The starting design is a 63-residue minibinder that lays two helices and its flanking loops against tRNA uridine(34) hydroxylase from Xylella fastidiosa.

Target sequence: MVIINTAAYHFVSITQPQTLADQIRAHGEIAGLKGTVLIANEGINLFLAGEKEAINAFYAWLCADVRFAALHVKYSVSAYKPFARFKVKVRPEIISFRRGDISPLQVRAPGVSAHTLRDWLRRGCDDNGRRLVMLDARNQQEIAYGTFSGAMTLPITKFTGFPGALAHYRDLLSDATVVSFCTGGIRCEKAVLWMRADGMDNVLQLEGGILGYFEQVGGEGYDGRCFVFDKRVALDPQLRPLYDMRVVASFARSEIS

Starting design: VDFFDPDNDDQIAIYFEALAKVFQTFQGLVDAGDPNFDIDLFDRLFDAIMIEKGLLSPSDDDN

Predicted starting complex, target first:
């Protein structure tokens, strides 16, 4: 059995989030989908798993709504369901940052494509010759599974700690082009907006995050795997989950210091 | 509560603690001479820990 897994988010004004949540719950349950959908006044964040036809029918229905017509969906496959349930939740934010003055609805953070980033990684600089710094916006537990080679990482255990942790490193970044990244891109939509509003005009986001990079160009410049918050645990650059018990056991050994 | 509750720092910590416990169990199976990976066992162990911690509700569909 082949399970299709999707990750998607879209920032768009949603005036009646509970009404949308009820519609999504009904359609996803009928389709036999598993996963999590977060809905807020600021948008939608979806992690879905199911059979190919069910996934396609669900997104065809959702994207017929003009608010979601441009929804970008990242795909991967697994041999098993990475979620036990189908949950639809209304939240204050589709990704918590807790800084109300940062809104991707008004203006989207500038980004760089996976293909352009691969070229920059090969050269070590951007198209203007400015040195490149990769900034991982994920927490330390996620980074333990892998990140871009030589990436700057922060001592955070949660995303809402990102602004405070970055303060120690800002001067080191002033002469670089900084590409901030996360798993699927959603954290950097807020983090890059905040960094630029705070005076860092040299920061871009990696469009689609690590998983988008893997999908488009593979693993060049990346060490290890990309952690995901589901039963796949982590995906390699070919978007394959952990299947090998020796790989799983190696993480147990790394936990024992 | 689910696996993606970005408003709750304790839930993220519990998630990684659950993974660590499952990985230690699998290391113990390898050490005891049972090297077979079992995704259904992984799934059951992880879900049991998450249910115990209140981050996952028991599934009615699994009855």
């Amino acid at each position: 059995m082949v399970i299709i897994n999707t990750a998607a988010y879209h920032f768009v004004s949603i005036t009646q989030p509970q009404t949308l949540a009820d519609q999504i719950r009904a359609h996803g349950e009928i389709a036999g989908l598993k996963g999590t959908v977060l809905i807020a006044n600021e948008g939608i964040n979806l992690f879905l798993a199911g059979e190919k036809e069910a996934i396609n029918a669900f997104y065809a229905w959702l994207c017929a709504d003009v608010r979601f017509a441009a929804l970008h969906v990242k795909y991967s496959v697994s041999a098993y369901k990475p979620f036990a349930r189908f949950k639809v939740k209304v939240r204050p934010e589709i990704i918590s940052f807790r800084r109300g003055d940062i809104s991707p609805l008004q203006v989207r953070a500038p980004g760089v494509s996976a293909h352009t980033l691969r070229d920059w990684l090969r050269r070590g600089c951007d198209d203007n010759g400015r040195r490149l710094v990769m900034l991982d916006a994920r927490n330390q537990q996620e980074i333990a599974y892998g990140t871009f080679s030589g990436a700057m990482t922060l001592p955070i255990t949660k995303f809402t700690g990102f602004p405070g942790a970055l303060a120690h490193y800002r001067d080191l970044l002033s002469d670089a082009t900084v590409v901030s990244f996360c798993t699927g891109g959603i954290r950097c939509e807020k983090a890059v907006l905040w960094m630029r509003a705070d005076g860092m005009d040299n920061v871009l986001q990696l469009e689609g995050g690590i998983l988008g990079y893997f999908e488009q160009v593979g693993g060049e410049g990346y060490d290890g795997r990309c952690f995901v918050f589901d039963k796949r645990v982590a995906l390699d650059p070919q978007l394959r989950p952990l299947y090998d018990m020796r790989v799983v056991a190696s993480f147990a050994r790394s936990e024992i210091s | 509560v689910d696996f993606f509750d970005p408003d709750n720092d304790d839930q993220i910590a519990i998630y990684f603690e659950a993974l660590a416990k499952v990985f230690q169990t699998f290391q113990g199976l390898v050490d005891a001479g049972d090297p077979n990976f079992d995704i259904d066992l992984f799934d059951r162990l992880f879900d049991a820990i998450m249910i115990e911690k209140g981050l996952l509700s028991p599934s009615d569909d699994d009855n």

On the binder's first helix, Tyr15 and Phe16 rest against target Phe227 and Phe229, while Phe23 and Phe26 meet a target helix around Val248. From the second helix, Asp43 and Asp47 form salt bridges with target Lys231. The binder's opening loop reaches target Ser96 and Arg98, and its tail reaches target Arg85. All structures and outcomes here are computed predictions, plausible but untested by experiment.

## Design 1: D7S

If D7S were made, would predicted binding to the target suffer?

Result: No, it would improve greatly, and this design becomes the current lead.

In the opening loop, Asp7 hydrogen-bonds to target Ser96 and forms a salt bridge with target Arg98. Ser7 instead sits against target Ile95, and the binder shifts. Its Phe3 and Pro6 gain contact with target Lys87 and Phe47 respectively, while its Asp9 trades a salt bridge with target Lys158 for a hydrogen bond to the backbone of target Thr160. The smaller side chain probably lets the loop settle more snugly.

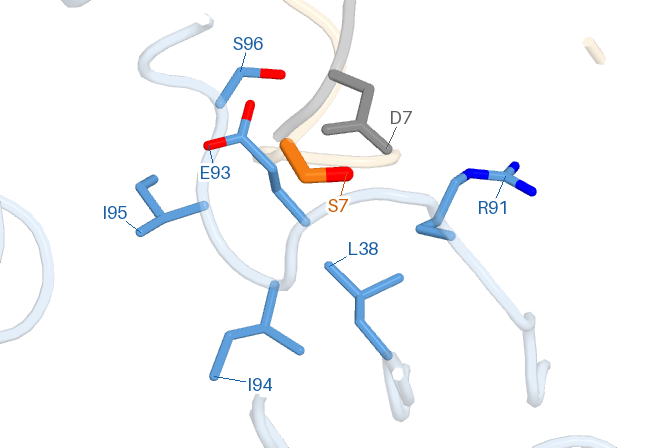
D7S near target Ile94, Ile95 and Ser96, with the old binder laid onto the new pose, the old side chain gray, the new orange and target residues blue. The close-ups each come from a single predicted structure, whose polar contacts are dashed; the discussion ignores those that don't recur across predictions.

## Design 2: A13P+F23L+F37A

Assume A13P+F23L+F37A is introduced. Is binding predicted to drop?

Result: No, it is predicted to rise, and all three changes carry forward.

On the first helix, Phe23 touches target Val233 in the shifted pose, whereas Leu23 nestles against target Val248, Phe251 and Ala252. Binder Pro13 grazes target Thr157, and Ala37 gives up the binder loop's contact with target Tyr243. Leucine may fit the target helix better, but its share cannot be separated from the others.

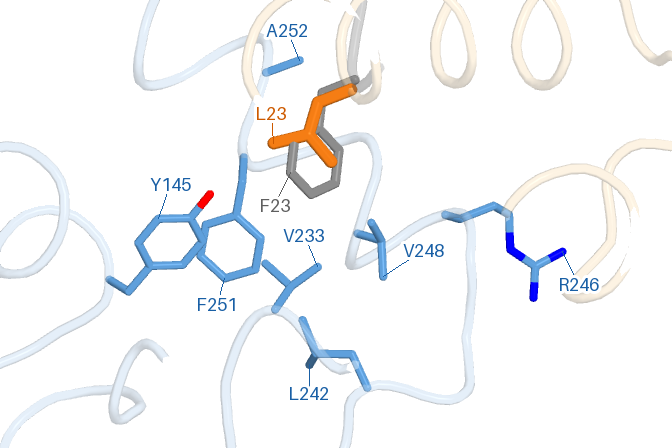
F23L among target Val233, Val248, Phe251 and Ala252.

## Design 3: Y15R

Would ordering Y15R be expected to give us a better binder than we have now?

Result: No, a roughly equivalent one is predicted, so the current lead stays.

Binder Tyr15 lies against target Phe227 and Phe229 and hydrogen-bonds to the backbone of target Asp230. Arginine only brushes Phe229. The binder moves, however, bringing its Phe3 onto target Phe229 and Asp230 and pairing its Asp2 with target Lys89, which may offset the loss.

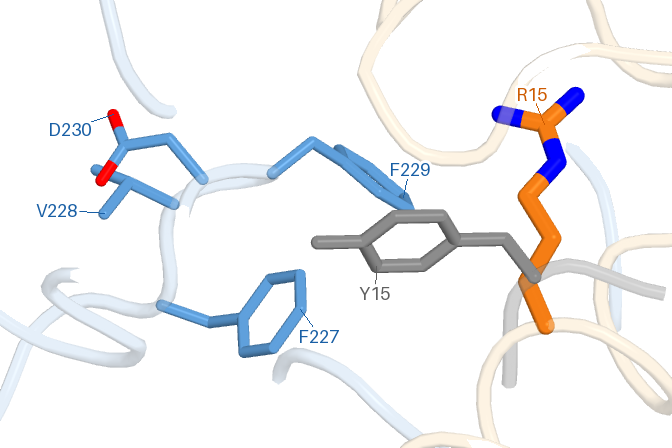
Y15R beside target Phe227, Phe229 and Asp230.

## Design 4: V1M+D5Q+D47F

Can V1M+D5Q+D47F out-bind the current lead in the prediction?

Result: No, it falls far short and is set aside.

Binder Asp5 and Asp47 lose their salt bridges to target Arg91 and Lys231. Their replacements touch target Phe47 and Phe83 respectively, and binder Met1 skims Phe83 too. The tail also lets go of target Ala84 and Arg85. Neutral contacts seem a poor exchange for charge pairs on this basic surface.

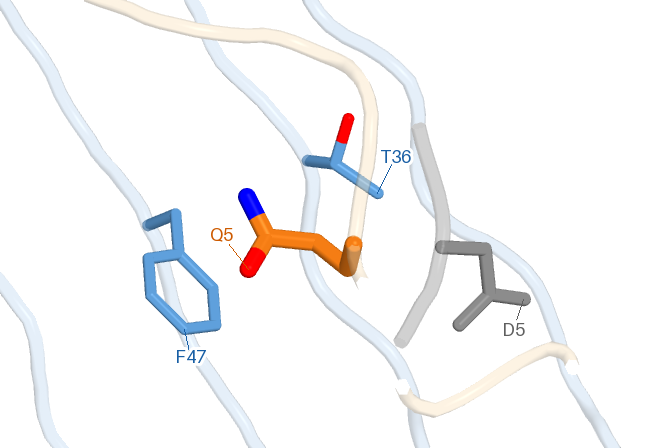
D5Q near target Thr36 and Phe47, with the old binder laid onto the new pose.

## Design 5: D2K+N8D+D43S+F46W

Is predicted binding preserved, improved or reduced following D2K+N8D+D43S+F46W?

Result: Preserved, and the current lead is unchanged.

On the second helix, Ser43 replaces the salt bridge to target Lys231 with a hydrogen bond, and Trp46 covers target Asp230 and Lys231 just as phenylalanine does. In the opening loop, Lys2 finds no lasting partner and Asp8 makes only glancing contacts. Keeping much the same partners probably explains the tie.

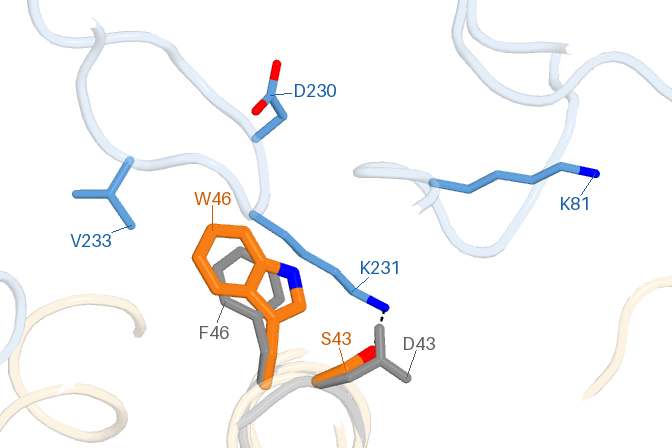
F46W and D43S beside target Asp230, Lys231 and Val233.

## Design 6: P6M+L23V+A37H

If P6M+L23V+A37H were made, would modelled binding suffer?

Result: Yes, severely, and none of the changes is kept.

Binder Pro6 rests on target Phe47, whereas Met6 makes a backbone hydrogen bond to target Arg91. Binder Val23 leaves leucine's patch for target Tyr243, and binder His37 hardly reaches the target helix. The pose shifts, breaking the bridge from binder Asp5 to target Arg91. Losing proline's rigidity or leucine's reach could each contribute.

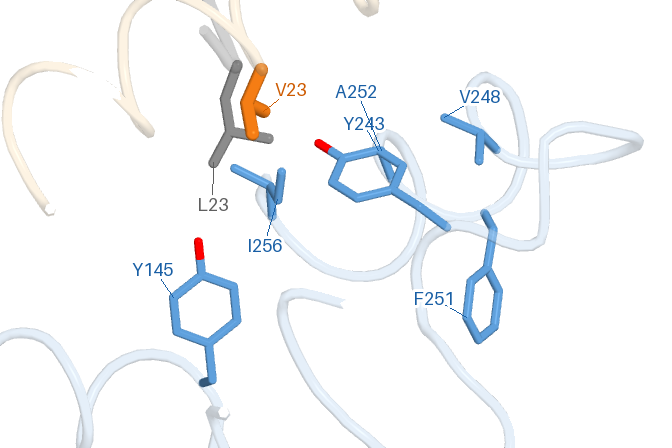
L23V with target Tyr243, Val248, Phe251 and Ala252.

## Design 7: L56M

Assume L56M is introduced. Is binding predicted to drop?

Result: No, it is predicted to stay level, and the current lead keeps leucine.

In the binder's tail, Leu56 leans on target Ala84 and Arg85, while Met56 retains only Arg85. A similarly sized hydrophobic side chain apparently serves about as well.

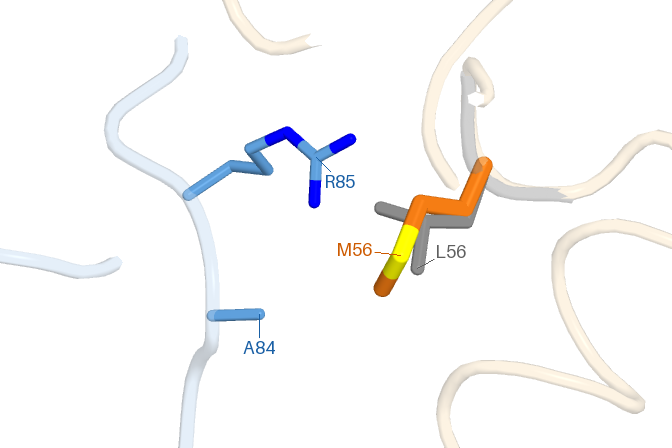
L56M next to target Ala84 and Arg85.

## Design 8: D2W+D9Y+L23W+Q27Y

Would ordering D2W+D9Y+L23W+Q27Y give us a better predicted binder?

Result: No, a much worse one, so the current lead stands.

Binder Asp9 hydrogen-bonds to the backbone of target Phe159 and Thr160, a job well suited to a small carboxylate. Tyr9 instead lies against target Ile95, Arg187 and Phe229. Farther along the first helix, Trp23 and Tyr27 take new partners, including target Val247, while binder Trp2 finds none. The added bulk may force the accompanying shift in pose, though no single change can be blamed.

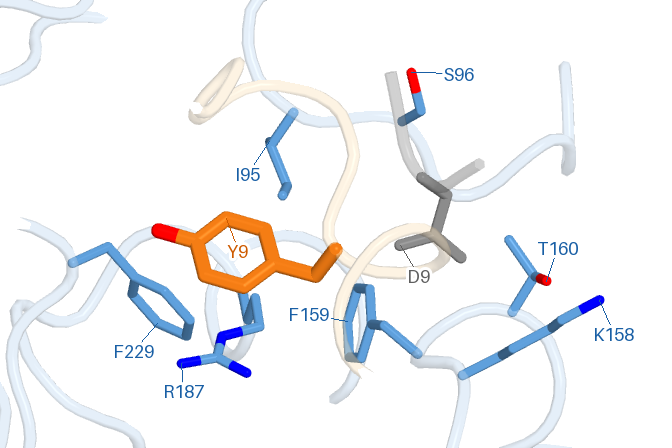
D9Y with target Ile95, Phe159, Thr160, Arg187 and Phe229.

## Design 9: V1D+D2K+Q24K+D43S

Can V1D+D2K+Q24K+D43S out-bind the current lead?

Result: Yes, it is predicted to, and all four changes carry forward.

Where binder Val1 has no stable contact, Asp1 forms a salt bridge with target Lys87. Binder Lys2 stays free, Lys24 grazes target Ala252 as glutamine does, and Ser43 hydrogen-bonds to target Lys231. Since D2K and D43S also appear in the tie of design 5, the new charge pair is a plausible source of the gain, but it is not tested alone.

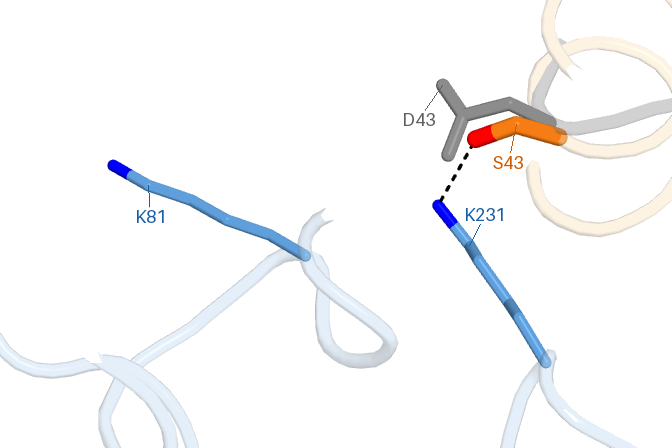
D43S near target Lys81 and Lys231.

## Design 10: Y15G

Is computed binding preserved, improved or reduced following Y15G?

Result: Sharply reduced, so tyrosine stays.

Glycine loses the contacts with target Phe227, Phe229 and Asp230. The binder shifts, and its Asp1 and Ser7 part from target Lys87 and Ser96. Because arginine is tolerated here, the ring itself seems dispensable. The likelier trouble is having no side chain at all, together with glycine's tendency to loosen a helix.

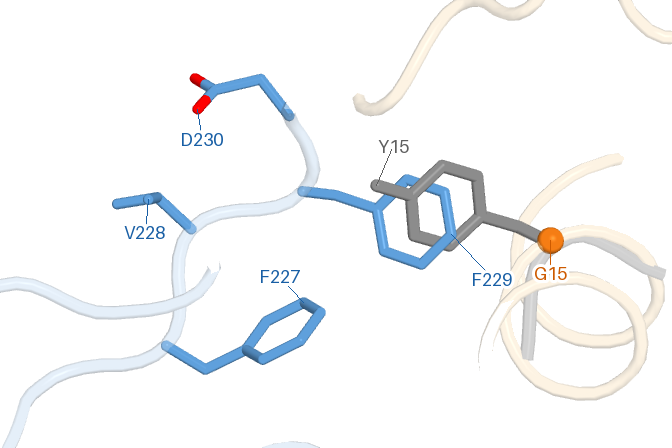
Y15G facing target Phe227, Phe229 and Asp230.

## Design 11: F16Y

If F16Y were made, would predicted binding suffer?

Result: No, it would hold steady, and the current lead remains.

Binder Tyr16 keeps phenylalanine's contacts with target Gln141, Glu142, Phe227 and Phe229 and adds hydrogen bonds to target Asn139 and Glu142. These may only repay the cost of taking the hydroxyl out of water.

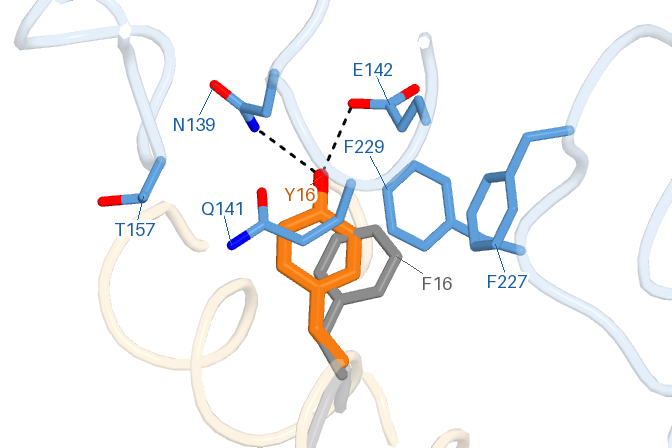
F16Y among target Asn139, Glu142, Phe227 and Phe229.

## Design 12: F16L+F42W+D47Y

Assume F16L+F42W+D47Y is introduced. Is binding predicted to drop?

Result: Yes, it is predicted to drop, and the changes are left behind.

Binder Leu16 no longer reaches target Glu142. On the second helix, Trp42 adds contact with target Met245 and a hydrogen bond to the backbone of target Lys231, while Tyr47 touches that lysine without aspartate's salt bridge. The lost ring or the lost charge may outweigh the additions.

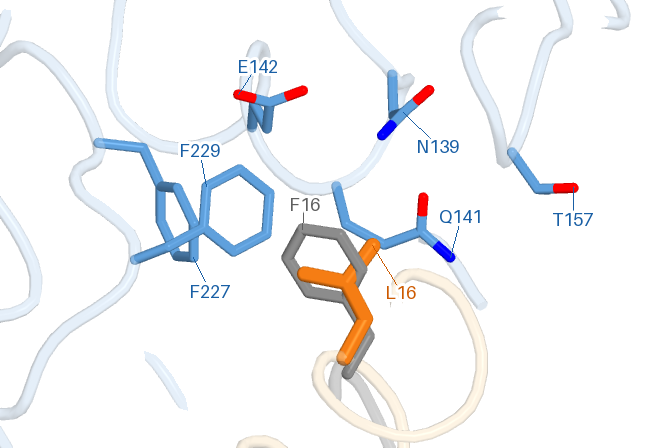
F16L near target Gln141, Glu142, Phe227 and Phe229.

## Design 13: N8D

Would ordering N8D give us a better binder than we have now?

Result: No, the prediction is an equivalent binder, so asparagine stays.

In the opening loop, Asn8 lightly touches target Arg91, Ser96 and Arg98, whereas Asp8 forms a salt bridge with Arg91. That arginine already pairs with binder Asp5, so another acid may add little.

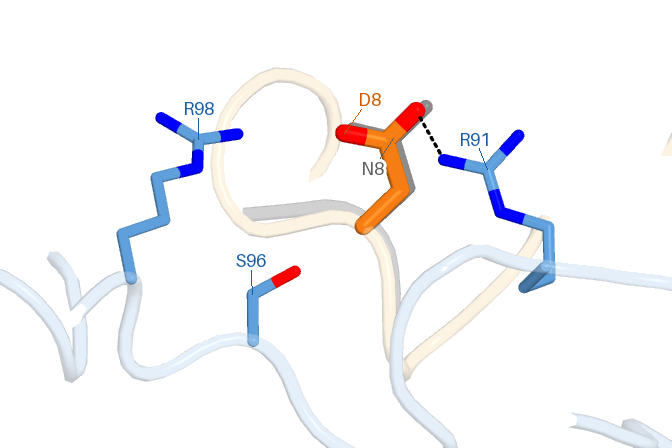
N8D beside target Arg91, Ser96 and Arg98.

## Design 14: F3N+F4N+I39V+F46E

Can F3N+F4N+I39V+F46E out-bind the current lead?

Result: No, it is predicted to fall far short, and it is dropped.

In the current lead, Phe3 lies on target Thr36 and Lys87, Phe4 on target Phe229, Ile39 on target Tyr80 and Met245, and Phe46 on target Asp230 and Lys231. The variant cannot be placed reliably, so its contacts are unknown. Removing so much hydrophobic surface at once is a likely cause.

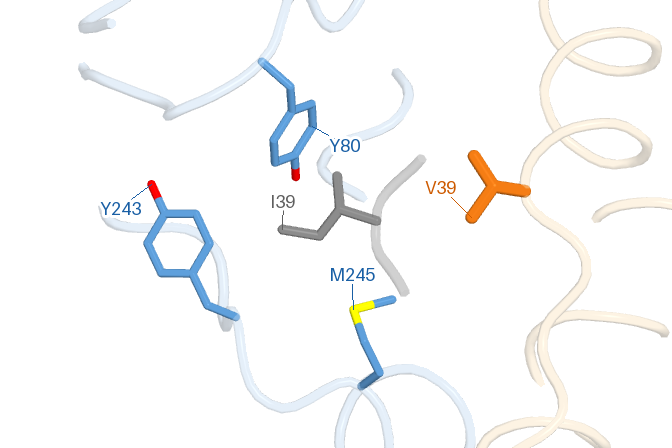
I39V near target Tyr80, Tyr243 and Met245, with the variant laid onto the earlier design's pose.

## Design 15: P58E

Is predicted binding preserved, improved or reduced following P58E?

Result: Preserved, and the change is not adopted.

Binder Pro58 just brushes target Arg85, while Glu58 hydrogen-bonds to it through its backbone. The tail already holds that arginine, which may leave little to gain.

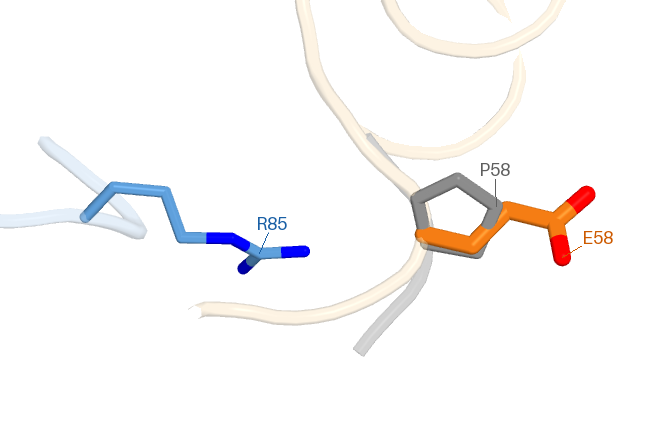
P58E next to target Arg85.

## What the target wants

The best of the series is design 9, predicted to bind far better than the start. It carries V1D+D2K+D7S+A13P+F23L+Q24K+F37A+D43S.

Final design: DKFFDPSNDDQIPIYFEALAKVLKTFQGLVDAGDPNADIDLFSRLFDAIMIEKGLLSPSDDDN

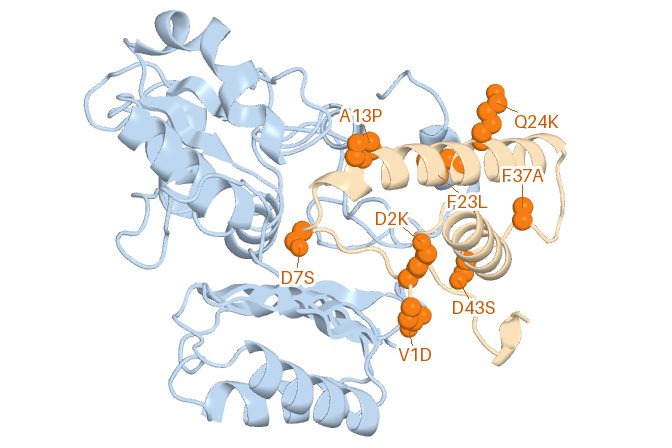
The whole final complex, with the target pale blue, the binder pale orange and side chains that differ from the start as orange spheres.

The predictions favor a hydrophobic face edged with acids. Binder Phe4, Tyr15 and Phe16 cover the target's Phe227 and Phe229 patch, Leu23 meets target Phe251 and Ala252, and binder Phe3, Pro6, Ile39, Phe42 and Phe46 extend the packing. Aspartates at binder positions 1, 5 and 47 pair with target Lys87, Arg91 and Lys231, and another at 9 holds the backbone around target Thr160. The clearest single preference is for a small, neutral serine over aspartate at binder position 7.

The predictions tolerate Arg15, Tyr16 or Met56 in the binder, and extra polar bonds from positions 8, 16 and 58 bring no clear gain. They disfavor glycine at 15. On the weaker evidence of grouped changes, they also argue against making the binder's interface phenylalanines polar, replacing its Pro6, removing its acids at 5, 9 and 47, or putting valine or tryptophan at 23.